The target was a blue (type 1) copper domain-containing protein from Hyphomicrobiales, a member of a family best known for carrying electrons by way of a bound copper ion. The binder was a minibinder of 75 residues, folded as helices with a short loop at its start.

The site posed a mixed chemical problem. Its greasy part was built from rings: Phe9, Phe72, Pro75, Pro77 and Phe78 of the target, with His34 and His76 close by. Around these sat charges of both signs, among them Lys10, Lys80 and Arg51 on the positive side and Asp30, Asp45 and Glu70 on the negative. Loops added exposed backbone groups, which lose their hydrogen bonds to water when a binder covers them. A good partner had to cover the rings, match the charges and satisfy the backbone, all from one small surface.

Everything below, structures and binding effects alike, came out of computation; none of it was measured at the bench.

Target sequence: MPVVEISQFKYNPPDLVIEVGDAVEWINRDASGHTATRIAAPTFDTGPLARNETSRAITFPSASDAAGFEYFCSPHPFMKGRIIVTLPGTNSASYSLSAATAHHEHLQSEE

Starting design: MDYKYDFKKSAKFFIAEYYEFKGADEEEVKEWEKQLELLKKFFKKASSRERIFLMLTIAFNEFLLEEYKEYKKAQ

Co-folded model of the target and the binder:
Amino acid sequence: MPVVEISQFKYNPPDLVIEVGDAVEWINRDASGHTATRIAAPTFDTGPLARNETSRAITFPSASDAAGFEYFCSPHPFMKGRIIVTLPGTNSASYSLSAATAHHEHLQSEE
Amino acid sequence: MDYKYDFKKSAKFFIAEYYEFKGADEEEVKEWEKQLELLKKFFKKASSRERIFLMLTIAFNEFLLEEYKEYKKAQ
């Protein structure tokens, strides 16, 4: 399960790529309280996380576009993060690479 | 993403931090001071919209540090 760490008023990683159906947890390492909050659809909110508190798992049942699902810290809105949710196989380098490699090897045999 | 500032939710966070901060020891206060310097560095690189929110957060943290000094003098 991916975990986003909140430290030094930042989300780590700031951009997280997951697949449909994956869940995410946030853990706060700062003394200041933080949230991961999205007010646009699909909405979610961890609520306040005290130092060393881990959020409930938030599941992402639907794919995003390339911009992803942006979120922020409610009291500190300059803190921005993004969850990019891909369909299985659209972000799979091995599957896409296998199909693309067969085609690309033909086109890129010269290198 | 455009984010919307939730004044009421932010005020609740500020109030909770104030009470926790009054119980802080010197090492925790040093961490808060370090975080304040970090926020000022973010401010230098921030967009106009982000600078507004950073300015507010910086002001809250400066206020907390001043309140801590007054609280400790009163003990």

The starting design was the first running best. Each mutant was built on the running best of its moment and compared with it.

### Mutant 1: Met1Leu

Met1 lay in the binder's opening loop. Its backbone hydrogen-bonded to the target's Glu70, and its side chain rested on Glu70 and Tyr71. The mutation exchanged one greasy side chain for another of similar size.

For the binder in complex with the target, the Met1Leu variant was predicted to be an affinity-neutral change, and the starting design remained the running best. In the model, Leu1 touched Glu70 and Lys80; the backbone hydrogen bond and the Tyr71 contact were gone. The likely reason for the small effect is that leucine kept much the same bulk and greasiness.

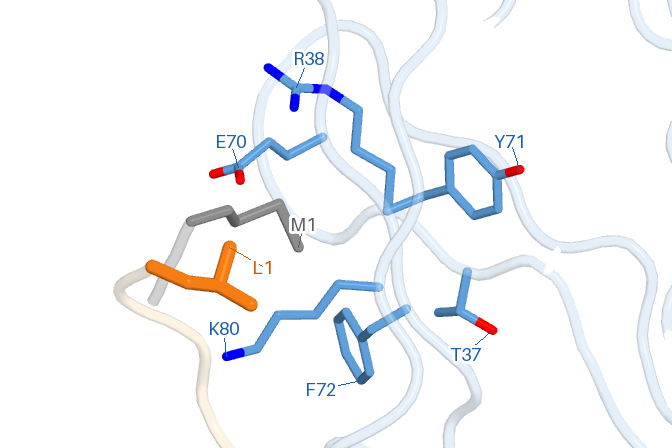
Close-up of Met1Leu, with the old side chain in gray, the new one in orange and target residues including Glu70, Tyr71 and Lys80 in blue. The close-ups each come from a single predicted structure, whose polar contacts are dashed; the text goes by what most predictions agree on, which may be fewer bonds.

### Mutant 2: Tyr3Met, Gln35Phe and Leu38Ala

Three mutations came together. Tyr3, in the loop, covered Phe72, Pro77 and Lys80 of the target, and its side chain hydrogen-bonded to the backbone of Pro77. On helix 2, Gln35 lay against Phe9 and Leu38 against Gln8.

Entry — Tyr3Met, Gln35Phe, Leu38Ala, binder against the target: a predicted regression from the running best, which stayed as it was. The model could not place this mutant reliably, so there were no new contacts to read. Leu38Ala removed greasy bulk and Gln35Phe removed a polar group; either may have contributed, but the trio cannot be separated here.

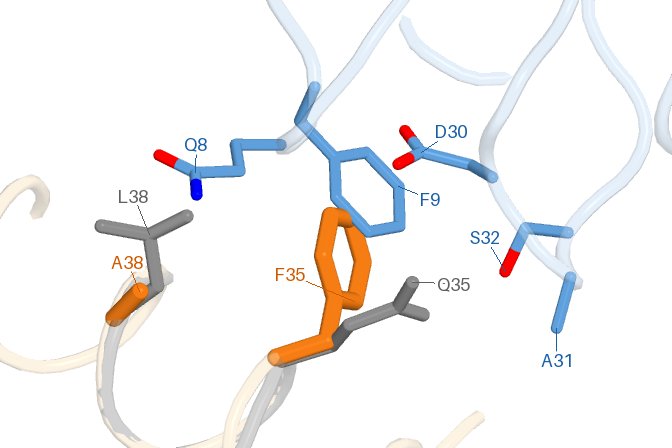
Gln35Phe and Leu38Ala laid onto the earlier design's pose, near the target's Gln8, Phe9, Asp30, Ala31 and Ser32.

### Mutant 3: Tyr5Val

Tyr5, also in the opening loop, set its ring against the target's Pro77. Valine is greasy too, but smaller and without a ring.

Effect on affinity, Tyr5Val: detrimental, according to the prediction. The running best was kept. No trustworthy position emerged for the mutant, so the loss has to be read from the old contact. Valine probably offered too little surface to cover the proline as an aromatic ring does.

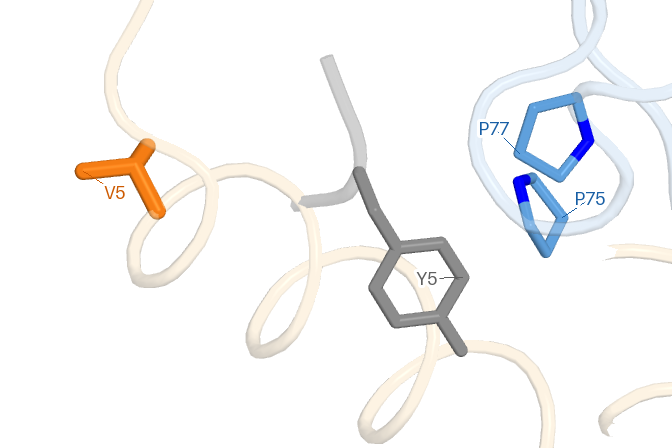
Tyr5Val laid onto the earlier design's pose, beside the target's Pro75 and Pro77.

### Mutant 4: Met1Tyr, Tyr3Trp and Leu54Asn

Two of these mutations enlarged loop residues: Met1, which contacted Glu70 and Tyr71, and Tyr3, which contacted Phe72, Pro77 and Lys80. The third put a polar amide at Leu54 on helix 3, where leucine had rested on the target's Phe78.

Against the running best, Met1Tyr, Tyr3Trp and Leu54Asn together were predicted to leave the binder a poorer binder. The starting design still led. The modelled complex was too uncertain to show what the new side chains touched. Asparagine facing a phenylalanine is a plausible weakness, though the two loop mutations could equally have mattered.

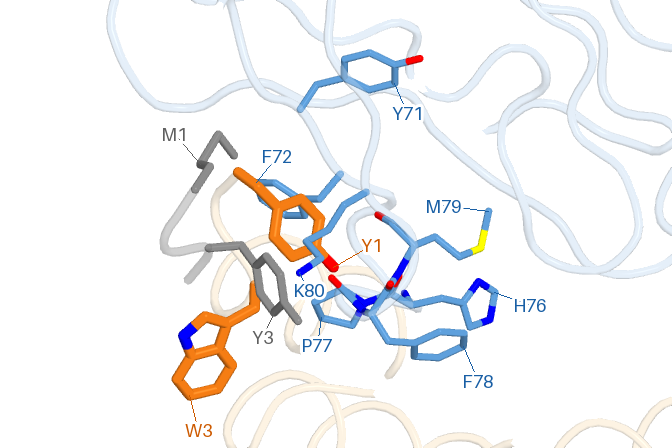
Met1Tyr and Tyr3Trp laid onto the earlier design's pose, near target residues including Tyr71, Phe72, Pro77 and Lys80.

### Mutant 5: Phe13Ser

Phe13 on helix 1 was a broad greasy contact, touching Gly33, Thr35, Pro48 and Pro75 of the target. Serine is small and polar.

Phe13Ser was predicted to be unfavorable for binding, and the running best did not change. The mutant's placement was not dependable. The probable cause is simple: serine cannot fill the space of a phenyl ring, nor replace its greasy contact with two prolines.

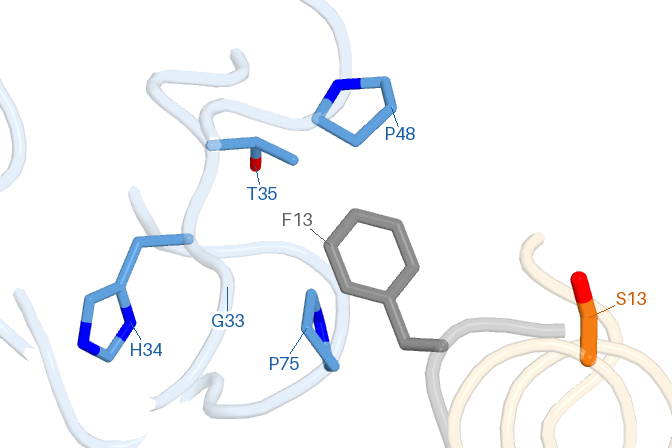
Phe13Ser laid onto the earlier design's pose, among the target's Gly33, His34, Thr35, Pro48 and Pro75.

### Mutant 6: Tyr3Met

Here one mutation from the second mutant was tested alone. Tyr3 covered Phe72, Pro77 and Lys80, with its side-chain hydrogen bond to the backbone of Pro77.

Tyr3Met was predicted to leave binding to the target unchanged, and the running best was retained. Met3 still touched Phe72 and Lys80 but lost Pro77 and the hydrogen bond. Elsewhere, the binder's Glu17 gained a hydrogen bond to the target's Ser32. Methionine is long and greasy, which may be enough here. The result also suggests that the second mutant's trouble lay mainly with Gln35Phe, Leu38Ala or the combination.

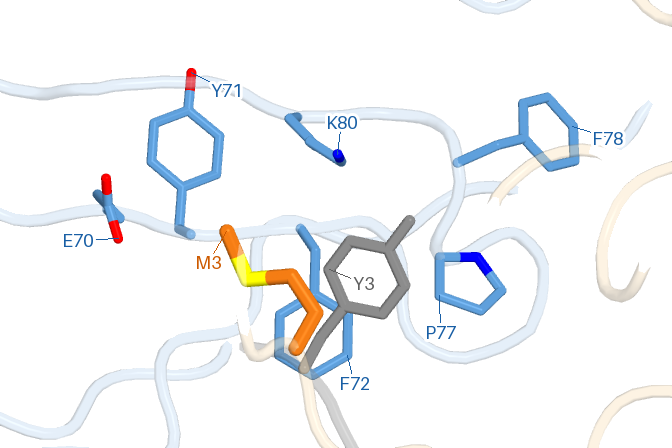
Close-up of Tyr3Met, with target residues including Phe72, Pro77 and Lys80.

### Mutant 7: Glu17Arg

Glu17 on helix 1 used its side chain to hydrogen-bond to the backbone of the target's Gly33. Arginine is also long, but carries the opposite charge.

For the binder in complex with the target, the Glu17Arg variant was predicted to be an affinity-reducing change. The starting design stayed in front. No new contacts could be assigned with confidence. The likely loss was the carboxylate itself, the group that had served Gly33.

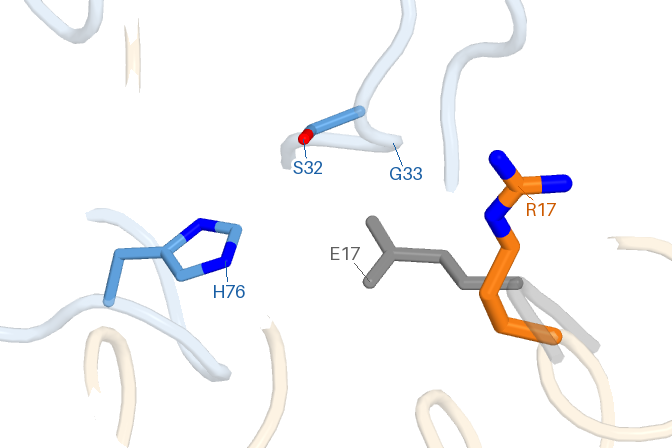
Glu17Arg laid onto the earlier design's pose, near the target's Ser32, Gly33 and His76.

### Mutant 8: Glu50Val

Glu50 on helix 3 did two jobs: it lay against the target's Phe78 and formed a salt bridge with Lys80. Valine could share only in the greasy part of that work.

Entry — Glu50Val, binder against the target: a regression from the running best, as predicted. The running best was unchanged. The mutant's pose was left unsettled. Losing the negative charge opposite Lys80 is the most natural explanation.

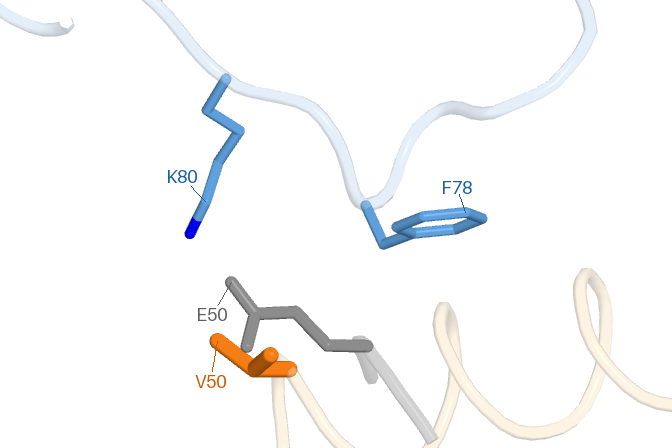
Glu50Val laid onto the earlier design's pose, facing the target's Phe78 and Lys80.

### Mutant 9: Tyr5Arg

This mutant returned to Tyr5 and its contact with Pro77, this time with a long, positively charged side chain in place of the ring.

Effect on affinity, Tyr5Arg: predicted to be detrimental. The starting design was carried on. As with valine at this position, the model gave no reliable contacts. Arginine is not short, so size alone does not account for both failures; what valine and arginine share is the absence of an aromatic ring to lay against the proline.

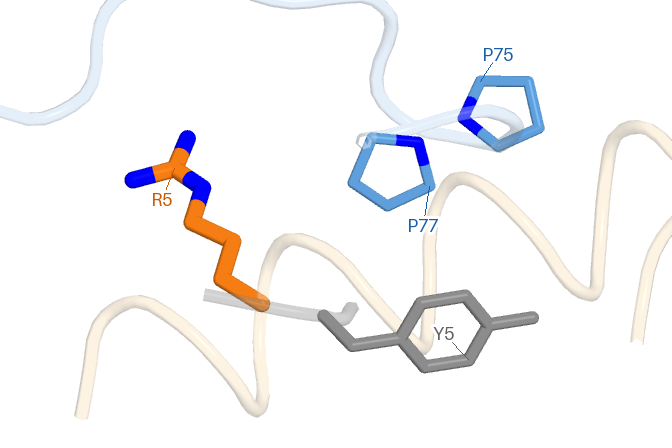
Tyr5Arg laid onto the earlier design's pose, beside the target's Pro75 and Pro77.

### Mutant 10: Glu17Thr

Glu17, the hydrogen-bonding partner of Gly33's backbone, was now replaced by threonine, which is shorter and uncharged but still able to hydrogen-bond.

Against the running best, Glu17Thr was predicted to leave the binder a poorer binder. The lead did not change hands. The contacts of Thr17 could not be read with confidence. Together with arginine's result, this suggests that the position needed a carboxylate, not merely a polar group or a long chain.

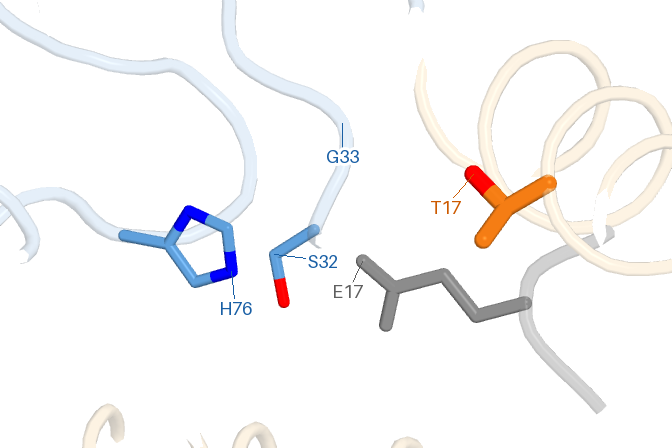
Close-up of Glu17Thr, with the target's Ser32, Gly33 and His76.

### Mutant 11: Lys9Asp

Lys9 on helix 1 formed a salt bridge with the target's Asp45. Aspartate reversed the charge at that point.

Lys9Asp was predicted to be unfavorable for binding, so the starting design was kept. The structure prediction was again indecisive. Two negative groups in place of an attracting pair would be expected to repel, and that is the likely reason.

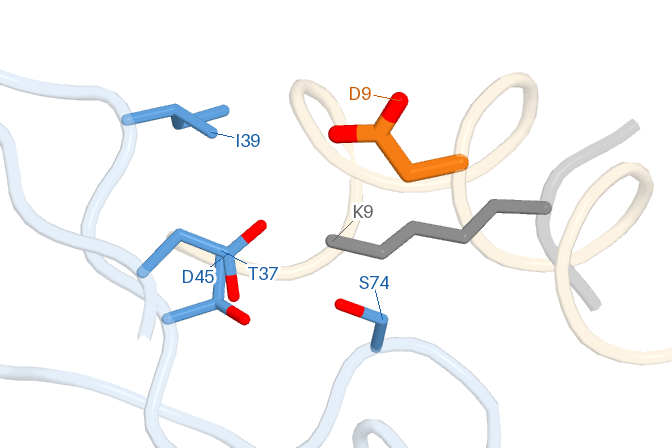
Close-up of Lys9Asp, with the target's Thr37, Ile39, Asp45 and Ser74.

### Mutant 12: Lys9Arg, Gln35His and Leu39Tyr

Lys9Arg preserved the positive charge facing Asp45. On helix 2, Gln35His altered a residue resting on Phe9, and Leu39Tyr put a larger, partly polar ring where leucine had touched both Phe9 and Phe78.

The combination was predicted to weaken binding to the target, and the running best stood. No dependable contacts were available. Since arginine kept the charge, charge at position 9 does not explain the loss; the bulkier Tyr39 may have fitted poorly between the two rings, but nothing here isolates it.

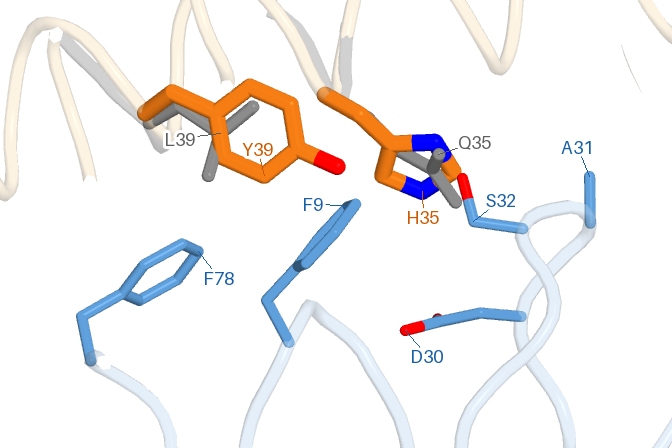
Gln35His and Leu39Tyr laid onto the earlier design's pose, near target residues including Phe9, Ala31 and Phe78.

### Mutant 13: Glu50Gln

Glu50, with its Phe78 contact and Lys80 salt bridge, was changed to glutamine. The two side chains are nearly the same size; the difference is the charge.

For the binder in complex with the target, the Glu50Gln variant was predicted to be an affinity-reducing change, and the starting design held its place. The pose was uncertain. Because size barely changed, this mutant is a cleaner test than valine was, and it points to the negative charge opposite Lys80 as what mattered.

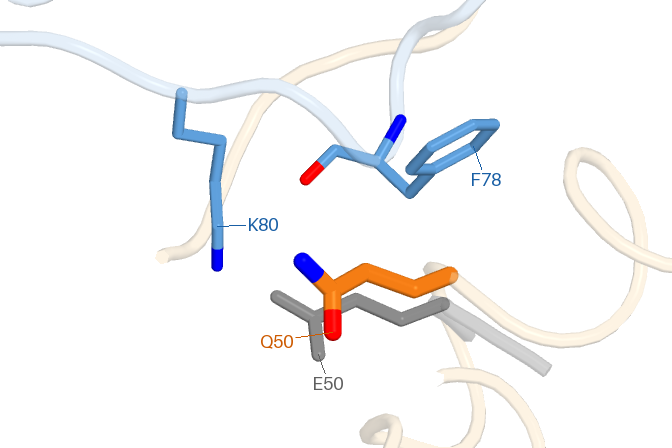
Glu50Gln laid onto the earlier design's pose, facing the target's Phe78 and Lys80.

### Mutant 14: Met1Arg, Tyr3Trp and Thr57Trp

Met1Arg placed a positive charge in the loop near Glu70. Tyr3Trp again enlarged the ring over Phe72, Pro77 and Lys80. Thr57Trp replaced a small residue on helix 3 that touched the target's His76.

Entry — Met1Arg, Tyr3Trp, Thr57Trp, binder against the target: a regression from the running best, by prediction. The starting design remained the reference. The mutant could not be positioned with any certainty. Tryptophan is far larger than threonine and may have crowded the site near His76, but the three mutations were not tested apart.

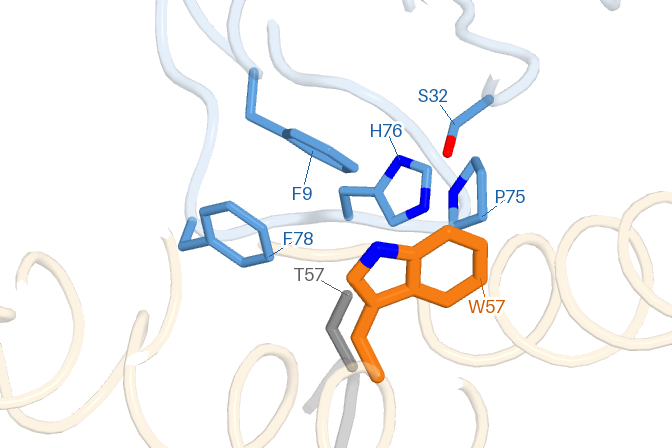
Thr57Trp laid onto the earlier design's pose, near target residues including Pro75, His76 and Phe78.

### Mutant 15: Asp6Glu

Asp6 sat in the opening loop and had no lasting contact with the target. Glutamate kept its charge and added length.

Effect on affinity, Asp6Glu: detrimental, in the model's estimate. The running best stayed put. The mutant's pose was unclear, and because the original residue touched nothing on the target, the contacts offer no explanation.

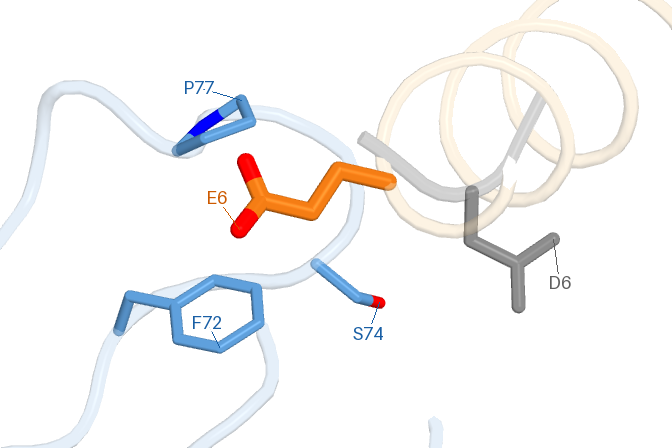
Close-up of Asp6Glu, with the target's Phe72, Ser74 and Pro77.

### Mutant 16: Glu50Asp

Position 50 was visited once more. This time the negative charge was kept and the side chain shortened, at the spot where glutamate had met Phe78 and Lys80.

Against the running best, Glu50Asp was predicted to leave the binder a better binder, and it became the new running best. Asp50 kept both the contact with Phe78 and the salt bridge with Lys80. Keeping the charge fits the earlier losses with valine and glutamine, but the unchanged contacts do not show why the shorter acid should do better than the longer one.

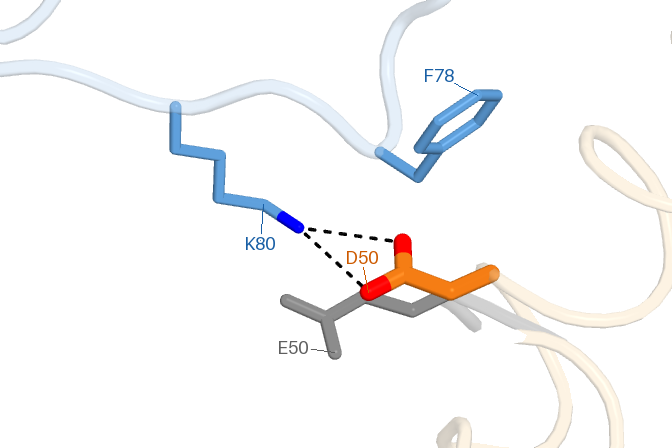
Close-up of Glu50Asp, with the target's Phe78 and Lys80.

### Mutant 17: Phe42Tyr

Built on the Asp50 design, this mutant altered Phe42 on helix 2, which had rested on the target's Lys10. Tyrosine keeps the ring and adds a hydroxyl.

Phe42Tyr was predicted to be favorable for binding and was carried forward as the running best. Tyr42 still covered Lys10, also touched Gln8, and its side chain hydrogen-bonded to Gln8's backbone. Tyr3 lost its contact with Lys80. The new hydrogen bond, gained without giving up the ring, is the likely reason.

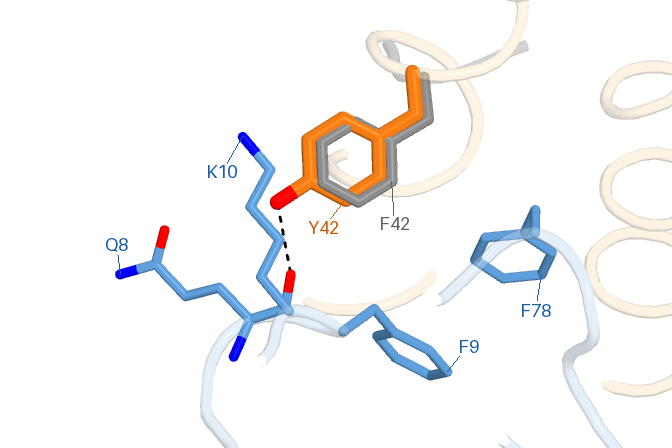
Close-up of Phe42Tyr, with the target's Gln8, Phe9, Lys10 and Phe78.

### Mutant 18: Tyr3Ala, Leu39Ile and Asp50Glu

In the running best, Tyr3 covered Phe72 and Pro77, Leu39 touched Phe9 and Phe78, and Asp50 met Phe78 and Lys80. The mutations cut the first to alanine, changed the shape of the second, and returned the third to the original glutamate.

Together they were predicted to weaken binding to the target, and by a large margin. The design with Asp50 and Tyr42 was kept. No firm contacts could be read. Alanine's loss of bulk over Phe72 and Pro77 may have contributed, but no share of the damage can be assigned to any one mutation.

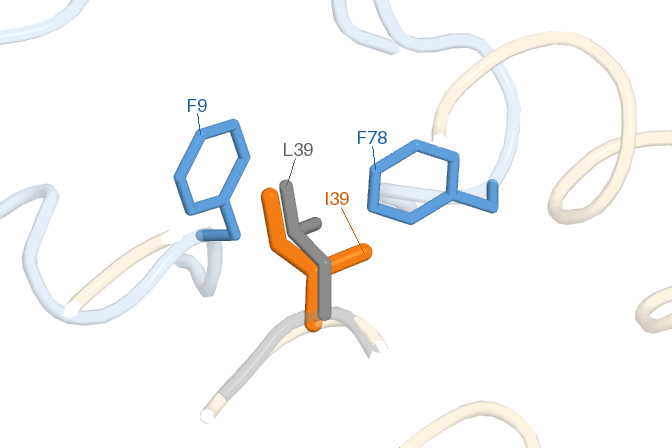
Leu39Ile laid onto the earlier design's pose, between the target's Phe9 and Phe78.

### Mutant 19: Asp6Asn, Trp32Phe and Gln35Glu

Asp6 still had no steady target contact. Trp32 on helix 2 lay on the target's Ala31 and Ser32. Gln35 rested on Phe9, and its side chain hydrogen-bonded to the backbone of Ala31 and Ser32.

For the binder in complex with the target, the Asp6Asn, Trp32Phe, Gln35Glu variant was predicted to be a strongly affinity-enhancing change, and it became the running best. Asn6 still touched nothing steadily, and Phe32 kept the Ala31 and Ser32 contacts. Glu35 kept its backbone hydrogen bonds, added one to Ser32 itself, and also touched Asp30 and Ala31. Elsewhere, the binder's Glu28 came to rest on Arg51, while Glu17 lost a hydrogen bond to Ser32. The extra hydrogen bonding by Glu35 may have helped, despite the like charge of nearby Asp30, but the three mutations were never separated.

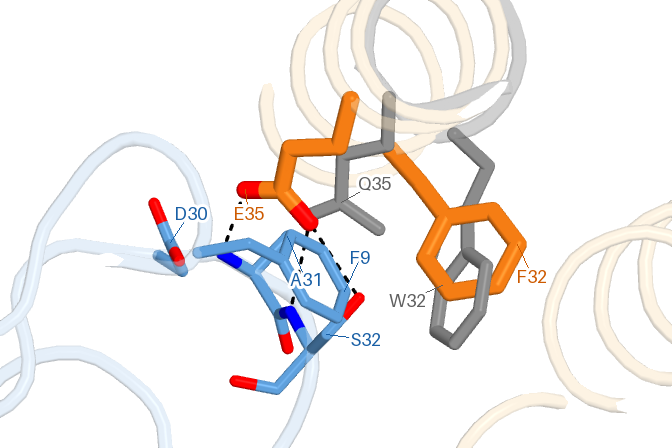
Close-up of Gln35Glu and Trp32Phe, with the target's Phe9, Asp30, Ala31 and Ser32.

### The final design

The last mutant was the overall best, predicted to bind far better than the starting design. It carried Asp6Asn, Trp32Phe, Gln35Glu, Phe42Tyr and Glu50Asp. Its interface was modelled with confidence, though whether it truly binds remains unknown.

Final design: MDYKYNFKKSAKFFIAEYYEFKGADEEEVKEFEKELELLKKYFKKASSRDRIFLMLTIAFNEFLLEEYKEYKKAQ

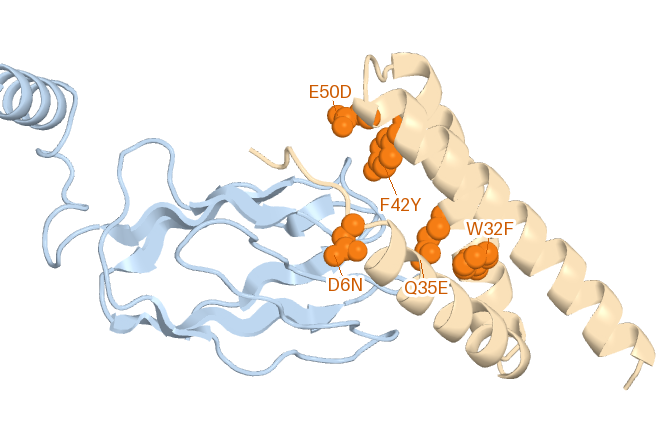
The whole final complex, with the target in pale blue, the binder in pale orange, and the side chains that differ from the start as orange spheres.

### What this target wants from a binder

The predictions favor aromatic rings against the target's prolines. Position 5 called for tyrosine near Pro77, since both valine and arginine lost ground, and position 13 called for phenylalanine near Pro48 and Pro75 over serine. Position 3 was more forgiving: methionine matched tyrosine, while tryptophan and alanine appeared only in losing combinations.

They also favor charges matched to their neighbors. Position 50 wanted an acid opposite Lys80, aspartate above glutamate, and lost with neutral side chains. Position 17 wanted glutamate for the backbone of Gly33. Position 9 should not be negative facing Asp45; lysine served, and arginine remains unresolved because it was tested only in company.

On helix 2, tyrosine at position 42 paired a ring over Lys10 with a hydrogen bond to Gln8. Glutamate at position 35 and phenylalanine at position 32 belonged to the strongest combination, so they are promising but unproven individually. The same holds for asparagine at position 6, where glutamate did worse for reasons the contacts do not reveal.

Leucines at positions 38, 39 and 54 covered Gln8, Phe9 and Phe78 in the final model. Replacements there failed only alongside other mutations, so keeping them is the cautious choice, as is keeping the small threonine at position 57 by His76. Above all, the predictions advise against removing a ring from a proline, or a needed charge from its partner.